# Mutating a minibinder against a bacterial dodecin domain

The binder covered an exposed strand of the target, a bacterial dodecin domain-containing protein, along with a short stretch near its N-terminus, the end of a helix and its C-terminal segment. Every structure and binding effect described here was predicted by computation, and none was measured.

Target sequence: MLDPTASRRSRVGVIIIREMVGTSPRSWSDAARQAVATASKTVRNIRTIEVVKSTARIEDGEIVEYQVELKIGFEYEG

Starting binder, 80 residues: MKFKVKGAEVEILKIEAREDPDEKYPYSFSMRYTITNKKGKSKTYNDTAYKRDEDEEEAFSLLSEAIFDQVIKDAEEAAR

Co-folded model of the target and the binder:
Amino acid sequence: MLDPTASRRSRVGVIIIREMVGTSPRSWSDAARQAVATASKTVRNIRTIEVVKSTARIEDGEIVEYQVELKIGFEYEG
Amino acid sequence: MKFKVKGAEVEILKIEAREDPDEKYPYSFSMRYTITNKKGKSKTYNDTAYKRDEDEEEAFSLLSEAIFDQVIKDAEEAAR
């Protein structure tokens, strides 16, 4: 029987990028962490994230909310 | 286009098949869609599928299939 890697085309190369927004009162890294945690409840094979934009809401001279716009990459499993 | 999956309503807002031969992944298929559950709660998704090593005909067929499969999975989850 041939090595499973001889059939690499059937599993290779389809990646789905999901655009998401994460928020946190603590930091941009926590905002990203929360978005990934939320996505993981419905997607099991997350491989990458890319931060597209980080912003913050300010009140009275203080950052009160950190916001990240993310592209979360996961492998499609047919 | 609208359809239902186990009581959740899917509305497809935009579909885009794109070719950019100068990119690492030259063929992509994107979809923006909204899923509304029976309680009226809605969520909007923006998903893009890509694969580098397919010719144009097979690439878009595979990519659209992957995106539609993900739409069904998301709608089933929302319906729970």

The binder's fourth strand paired with the target strand, with binder Y50, T48 and N46 making backbone hydrogen bonds to target I15, I17 and E19. Alongside it, the binder's helix lay across target V14, I16, F74 and Y76. Target R18 was surrounded by binder Y33, Y45, D47 and D74. Each variant was made from the best design at that point, called the parent, and compared with it.

## 1. F60→Y

F60→Y left the binder's predicted hold on the target about as it was. Neither side chain at this helix position made steady contact with the target, so the added hydroxyl had no partner across the interface. The starting design remained the parent.

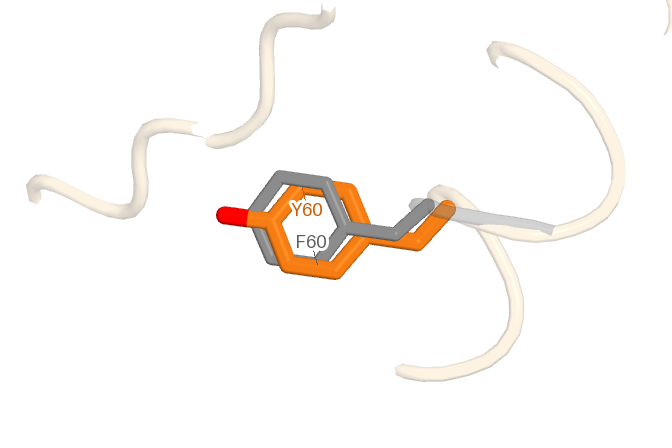
Binder F60→Y, with the old side chain in gray and the new in orange; target residues, blue in these close-ups, are too distant to appear here. The close-ups each come from a single predicted structure, whose polar contacts are dashed; only those that persist from model to model count as bonds in the text.

## 2. Y25→L

Variant Y25→L, modelled against the target, gave no real change in affinity. This binder loop position had no steady target contact as either tyrosine or leucine. Elsewhere, binder Y50 stopped packing against target I15, apparently at little cost. The mutation was not kept.

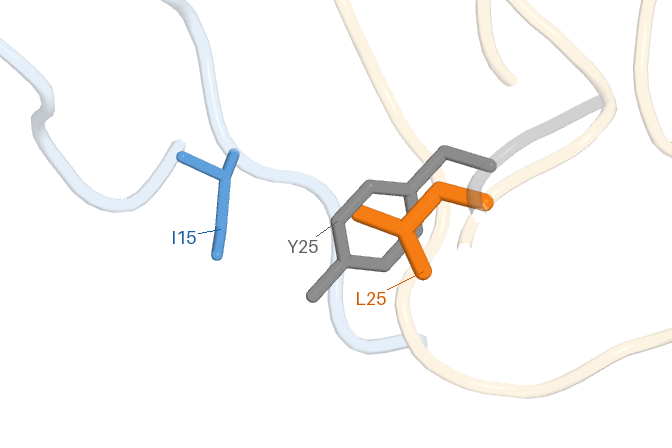
Binder Y25→L, shown with target I15.

## 3. D47→P

The D47→P variant showed poorer predicted binding. In the binder's pairing strand, D47 had packed against target I16 and R18 and formed a salt bridge with R18, whereas proline only grazed target I16, I17 and R18. Binder Y33 and Y45 also lost hold of R18, and the backbone bond from binder N46 to target E19 disappeared.

New contacts from binder Y25 to target I15 and binder Q70 to target R18 did not compensate. Proline lacks both the charge and a backbone NH, and it probably distorted the strand as well as breaking the salt bridge. It was discarded.

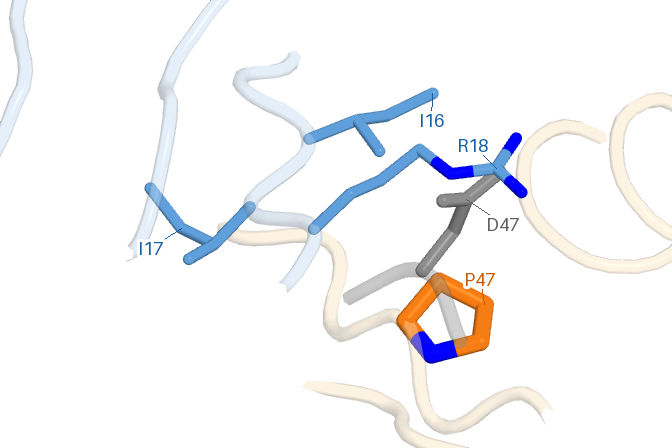
Binder D47→P, shown with target I16, I17 and R18.

## 4. D47→N

D47→N loosened the predicted hold relative to the parent. Asparagine still packed against target I16, but offered target R18 only a hydrogen bond in place of the salt bridge. Binder Y33 lost its bond to R18, and binder Y50 its packing on target I15. Since asparagine is nearly the shape of aspartate, this result and the proline result together suggested that the negative charge mattered. D47 stayed.

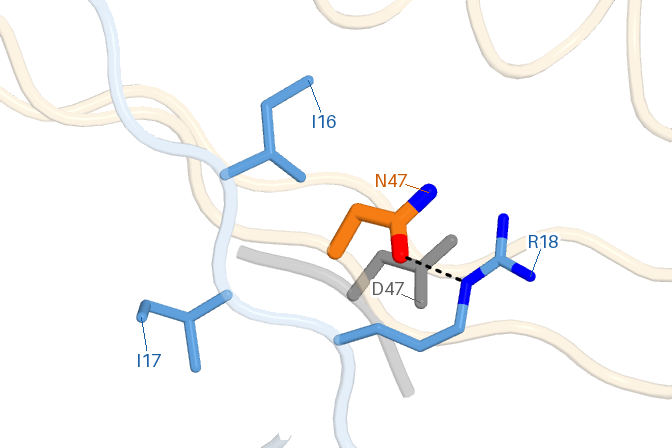
Binder D47→N, shown with target I16, I17 and R18.

## 5. A66→F/Q70→Y

Variant A66→F/Q70→Y came out with a loss in computed affinity. Both rings extended the reach of the binder helix: F66 added target V14 to alanine's contact with Y76, and Y70 added target V43 and Y76 to glutamine's contacts with I16 and F74. Binder Y25, K51 and D74 gained contacts too.

However, binder D47 and Y50 stopped packing on target I16 and I15, respectively. The added bulk may have crowded the pairing strands, though neither mutation could be blamed alone. The pair was dropped.

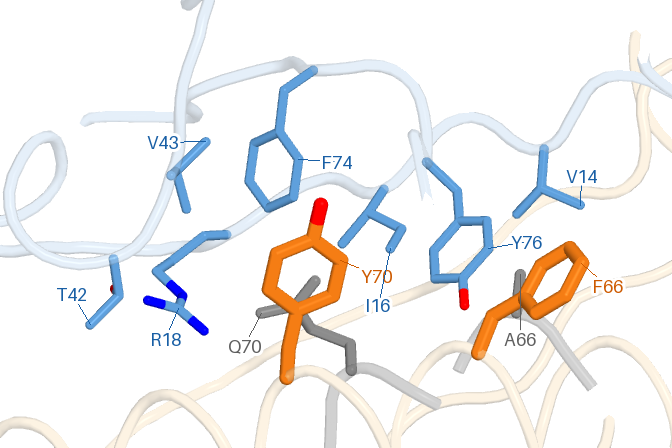
Binder A66→F/Q70→Y, shown with target V14, I16, V43, F74 and Y76 among the nearby residues.

## 6. T48→E

The T48→E variant showed essentially unchanged binding in the prediction. This binder strand residue held target I17 through a backbone hydrogen bond, which glutamate preserved, so the side chain seemed to matter little. Binder L62 also picked up packing against target R11. The parent stood.

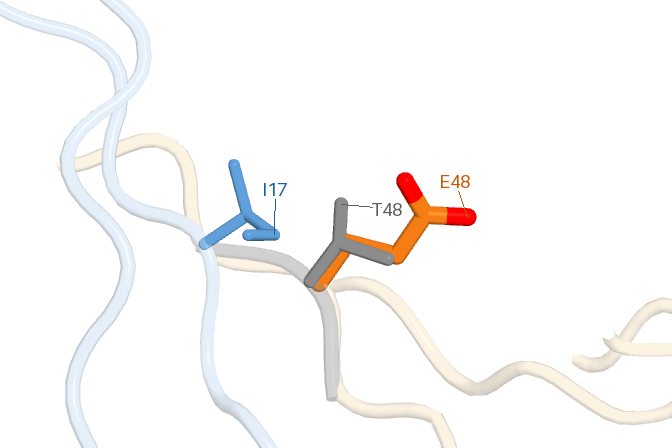
Binder T48→E, shown with target I17.

## 7. L63→G/D69→R

L63→G/D69→R left the modelled grip looser than the parent's. In the binder helix, glycine gave up leucine's packing on target V14. R69 still lay against target Y76, but lost aspartate's hydrogen bond to it and brought a positive charge close to target R11.

Elsewhere, binder E65 formed a salt bridge with target R11, binder I67 packed on target I16, and binder K73 bonded to the backbone of target E77. Lost packing, a destabilized helix or charge repulsion could each have outweighed those gains. Neither mutation was retained.

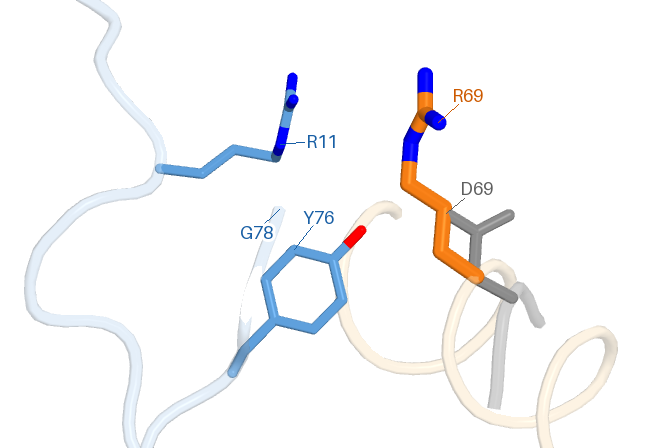
Binder D69→R, shown with target R11, Y76 and G78.

## 8. Y25→R

Variant Y25→R brought a gain in predicted affinity. Like tyrosine and leucine before it, arginine in this binder loop made no steady target contact. The differences appeared in the helix, where binder A66 now packed on target V14 and binder I67 on target I16. The effect may have been indirect, but the contacts did not explain why arginine helped when leucine had not. This variant became the parent.

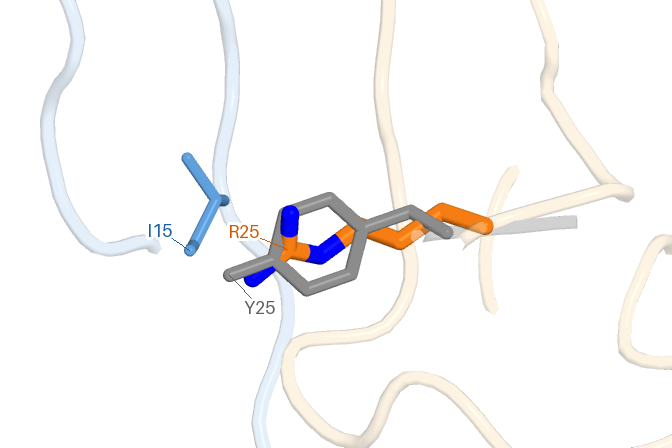
Binder Y25→R, shown with target I15.

## 9. Y45→F/L63→H

The Y45→F/L63→H variant was predicted to bind less well. Both positions kept their partners, with F45 in the binder strand against target R18 and H63 in the helix against target V14. Yet packing was lost between binder R52 and target G13, and the recent contacts of binder A66 and I67 with target V14 and I16 vanished. Polar histidine may have suited valine poorly, but its effect could not be separated from that of the missing hydroxyl. The pair was set aside.

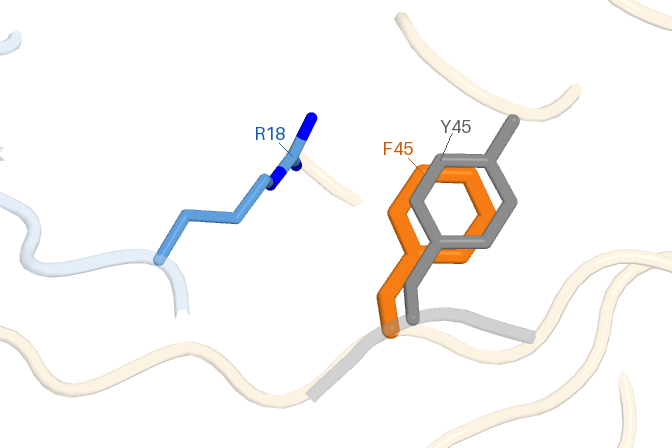
Binder Y45→F, shown with target R18.

## 10. D53→I/L63→F

D53→I/L63→F weakened the computed hold on the target. Binder loop residue D53 had only brushed target R11 and V12, and isoleucine made no steady contact. F63 still packed on target V14. Binder K51 settled against target V12 and V14, while binder R52 lost its backbone bond to target G13 and its packing on G13 and I15.

That rearrangement at the end of the paired strands was a plausible cause. Every replacement of L63 had now fared worse, though always alongside another mutation. The parent was unchanged.

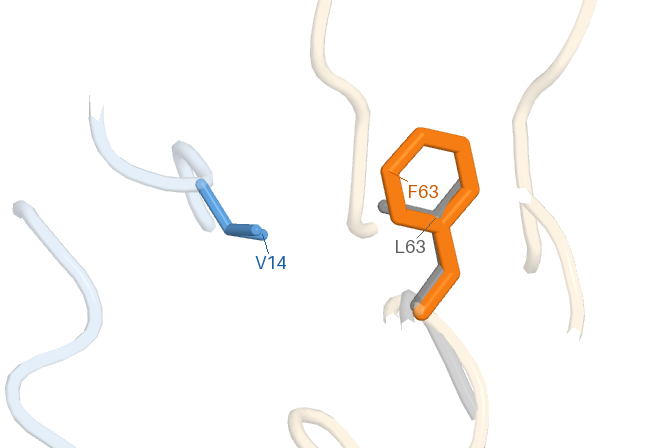
Binder L63→F, shown with target V14.

## 11. Y33→Q

Variant Y33→Q registered no appreciable change in predicted affinity. From the binder's third strand, tyrosine had hydrogen-bonded to target R18, and the shorter glutamine made no steady contact. The bond appeared dispensable, perhaps because binder Y45, D47 and D74 still engaged that arginine. Y33 was retained.

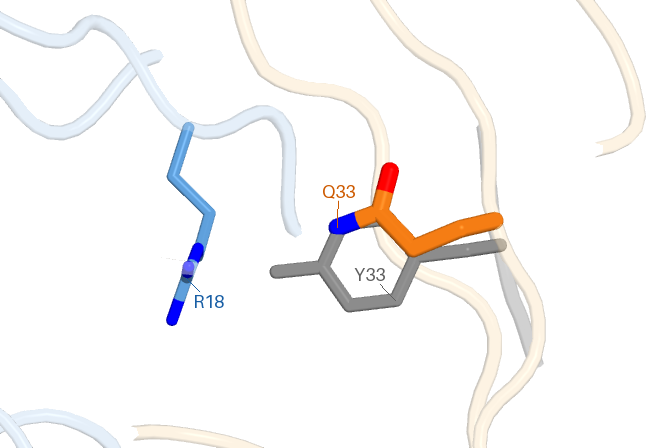
Binder Y33→Q, shown with target R18.

## 12. R52→K

The R52→K variant bound about as well as the parent in the model. In the loop following the binder's pairing strand, lysine reproduced arginine's backbone bond to target G13, its packing on target G13 and I15, and its salt bridge with target E75. Either long, positive side chain seemed to serve, and R52 stayed.

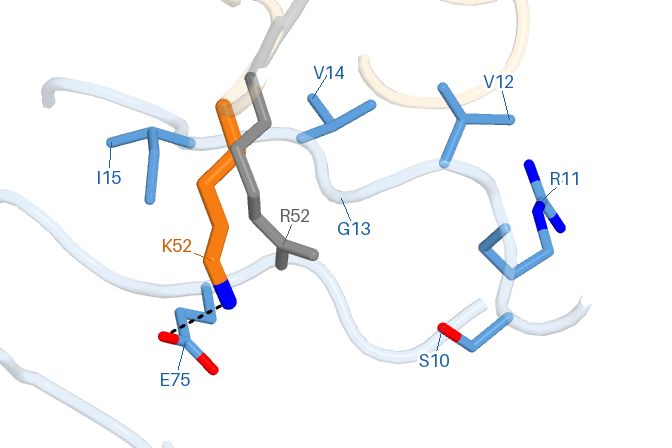
Binder R52→K, shown with target G13, I15, E75 and neighboring residues.

## 13. K51→Q

K51→Q left the expected hold much as it was. At the end of the binder's pairing strand, the parent's lysine made only glancing contact with target V12 and G13, and glutamine only with G13. Removing the charge presumably disturbed little. The mutation was not carried forward.

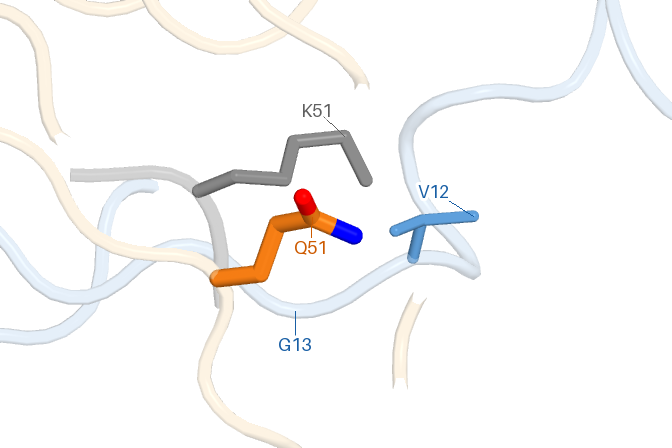
Binder K51→Q, shown with target V12 and G13.

## 14. K73→R/E77→Y

Variant K73→R/E77→Y yielded a gain in modelled affinity. Both positions lay toward the end of the binder helix. K73 had scarcely reached target Y76, whereas R73 hydrogen-bonded to the backbone of target G78. E77 had packed on target T42, and Y77 covered both K41 and T42.

A tyrosine ring can rest on the nonpolar parts of lysine and threonine, and arginine offers several hydrogen-bond donors, so either mutation might have helped. The gain came despite binder A66 losing its packing on target V14 and binder Q70 its packing on target I16. Both mutations entered the new parent.

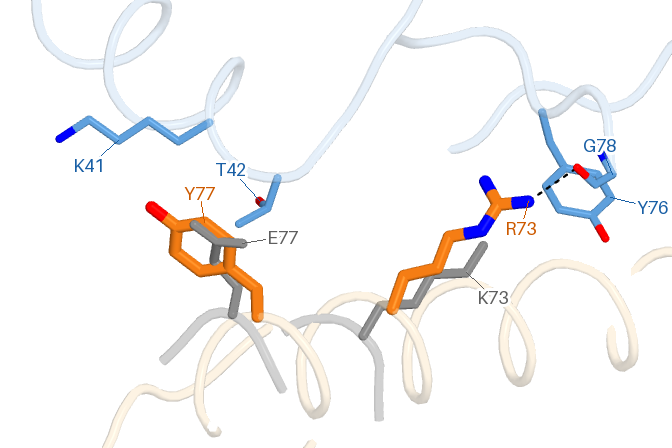
Binder K73→R/E77→Y, shown with target K41, T42, Y76 and G78.

## 15. Y45→K

The Y45→K variant showed far poorer predicted binding. Tyrosine in the binder's pairing strand had packed against target R18, and lysine put a positive charge beside it instead. An aromatic face is a good partner for arginine, so the mutation probably traded favorable packing for repulsion. Phenylalanine had preserved that packing in variant 9. Y45 was kept.

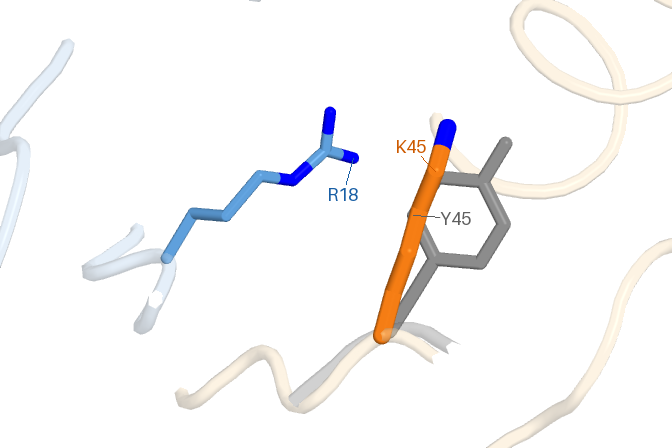
Binder Y45→K, shown with target R18.

## 16. A49→V

A49→V left the predicted hold much looser than the parent's. Alanine, within the binder's pairing strand, had sat lightly against target V14, I15 and I16. Valine packed on target I16, as binder Q70 now did again, but binder I67 lost its contact with that residue. These small shifts did not fully explain so large a loss. The branched side chain may have been too big for the space between binder strand, binder helix and target. It was rejected.

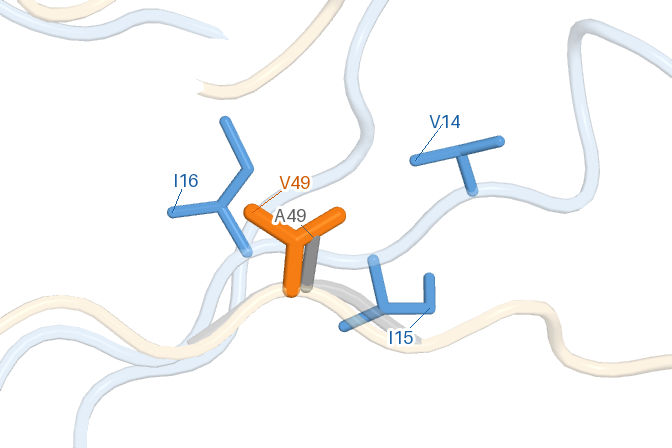
Binder A49→V, shown with target V14, I15 and I16.

## 17. E65→K

Variant E65→K produced a gain in computed affinity. Glutamate in the binder helix had been at the fringe of contact with target Y76, while lysine formed a hydrogen bond to it. Its longer reach and donor group probably let it join binder A66 and D69 in holding that tyrosine. This variant became the parent.

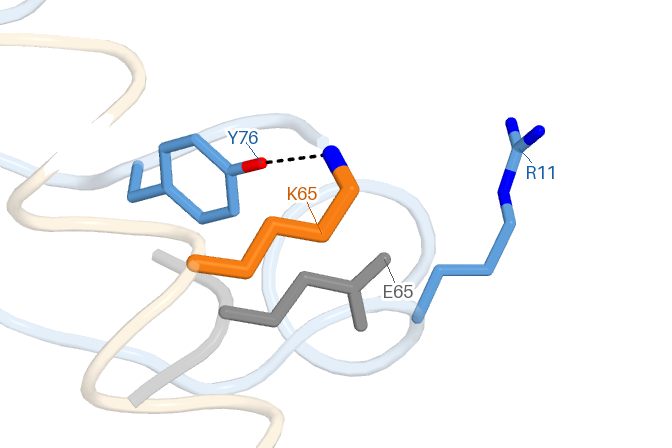
Binder E65→K, shown with target R11 and Y76.

## 18. K65→I/A66→K

The K65→I/A66→K variant showed much poorer predicted binding. In the parent's helix, K65 had hydrogen-bonded to target Y76 and A66 had packed against it. The variant could not be placed reliably on the target, so its contacts were unknown. Isoleucine could not have supplied that side-chain bond, and lysine may have forced bulk and charge into a snug, nonpolar site. Their separate effects were unresolved, and both were discarded.

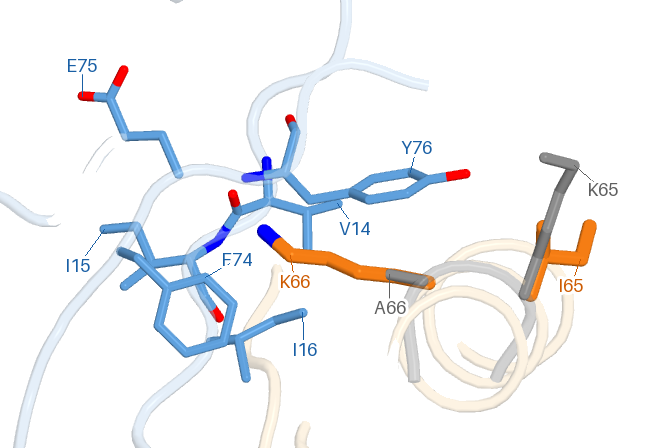
Binder K65→I/A66→K laid onto the parent's pose, shown with target V14, I16, F74, Y76 and neighboring residues.

## The resulting design

The best design overall was variant 17, carrying Y25→R/E65→K/K73→R/E77→Y. It was predicted to bind far better than the starting design, and its interface was modelled with confidence.

Final binder: MKFKVKGAEVEILKIEAREDPDEKRPYSFSMRYTITNKKGKSKTYNDTAYKRDEDEEEAFSLLSKAIFDQVIRDAEYAAR

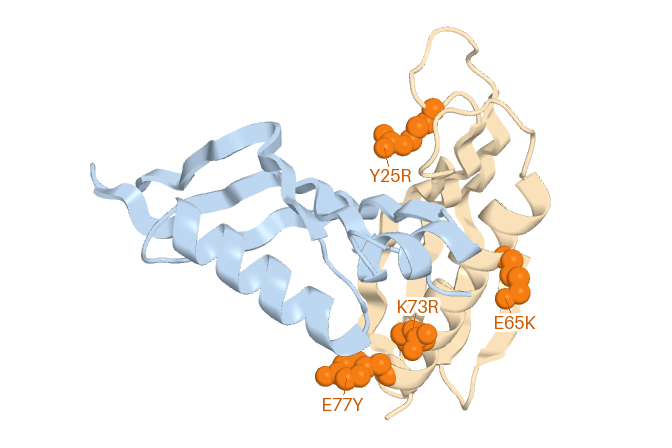
The final complex, with the target in pale blue, the binder in pale orange and the side chains that differ from the start as orange spheres.

## What this target wants from a binder

The predictions favored a strand paired with target G13 through E19, held by the backbones of binder N46, T48, Y50 and R52. Side-chain changes at binder 48, 51 and 52 were tolerated, but position 49 did much better with alanine than with valine. Target R18 was best served by a negative charge at binder 47 and an aromatic ring at 45, with binder D74 supplying a further salt bridge.

Along the binder helix, the favored arrangement put aliphatic L62, L63 and I67 over target V12, V14 and I16. Small A66 sat against target Y76, flanked by the hydrogen-bonding K65 and D69. Farther along, binder Q70 lay against target F74, and R73 and Y77 were favored as a pair. In the final model both packed on target T42, with R73 now close to the like charge of target R44. Arginine at binder 25 was also favored, for no evident reason.

The predictions argued against a positive charge at binder 45, proline or loss of charge at 47, and added bulk at 49. Replacing L63 or enlarging A66 also looked unfavorable, although that evidence came only from double mutants. Extra contacts alone did not ensure better predicted binding, particularly when they came at the expense of contacts along the paired strands.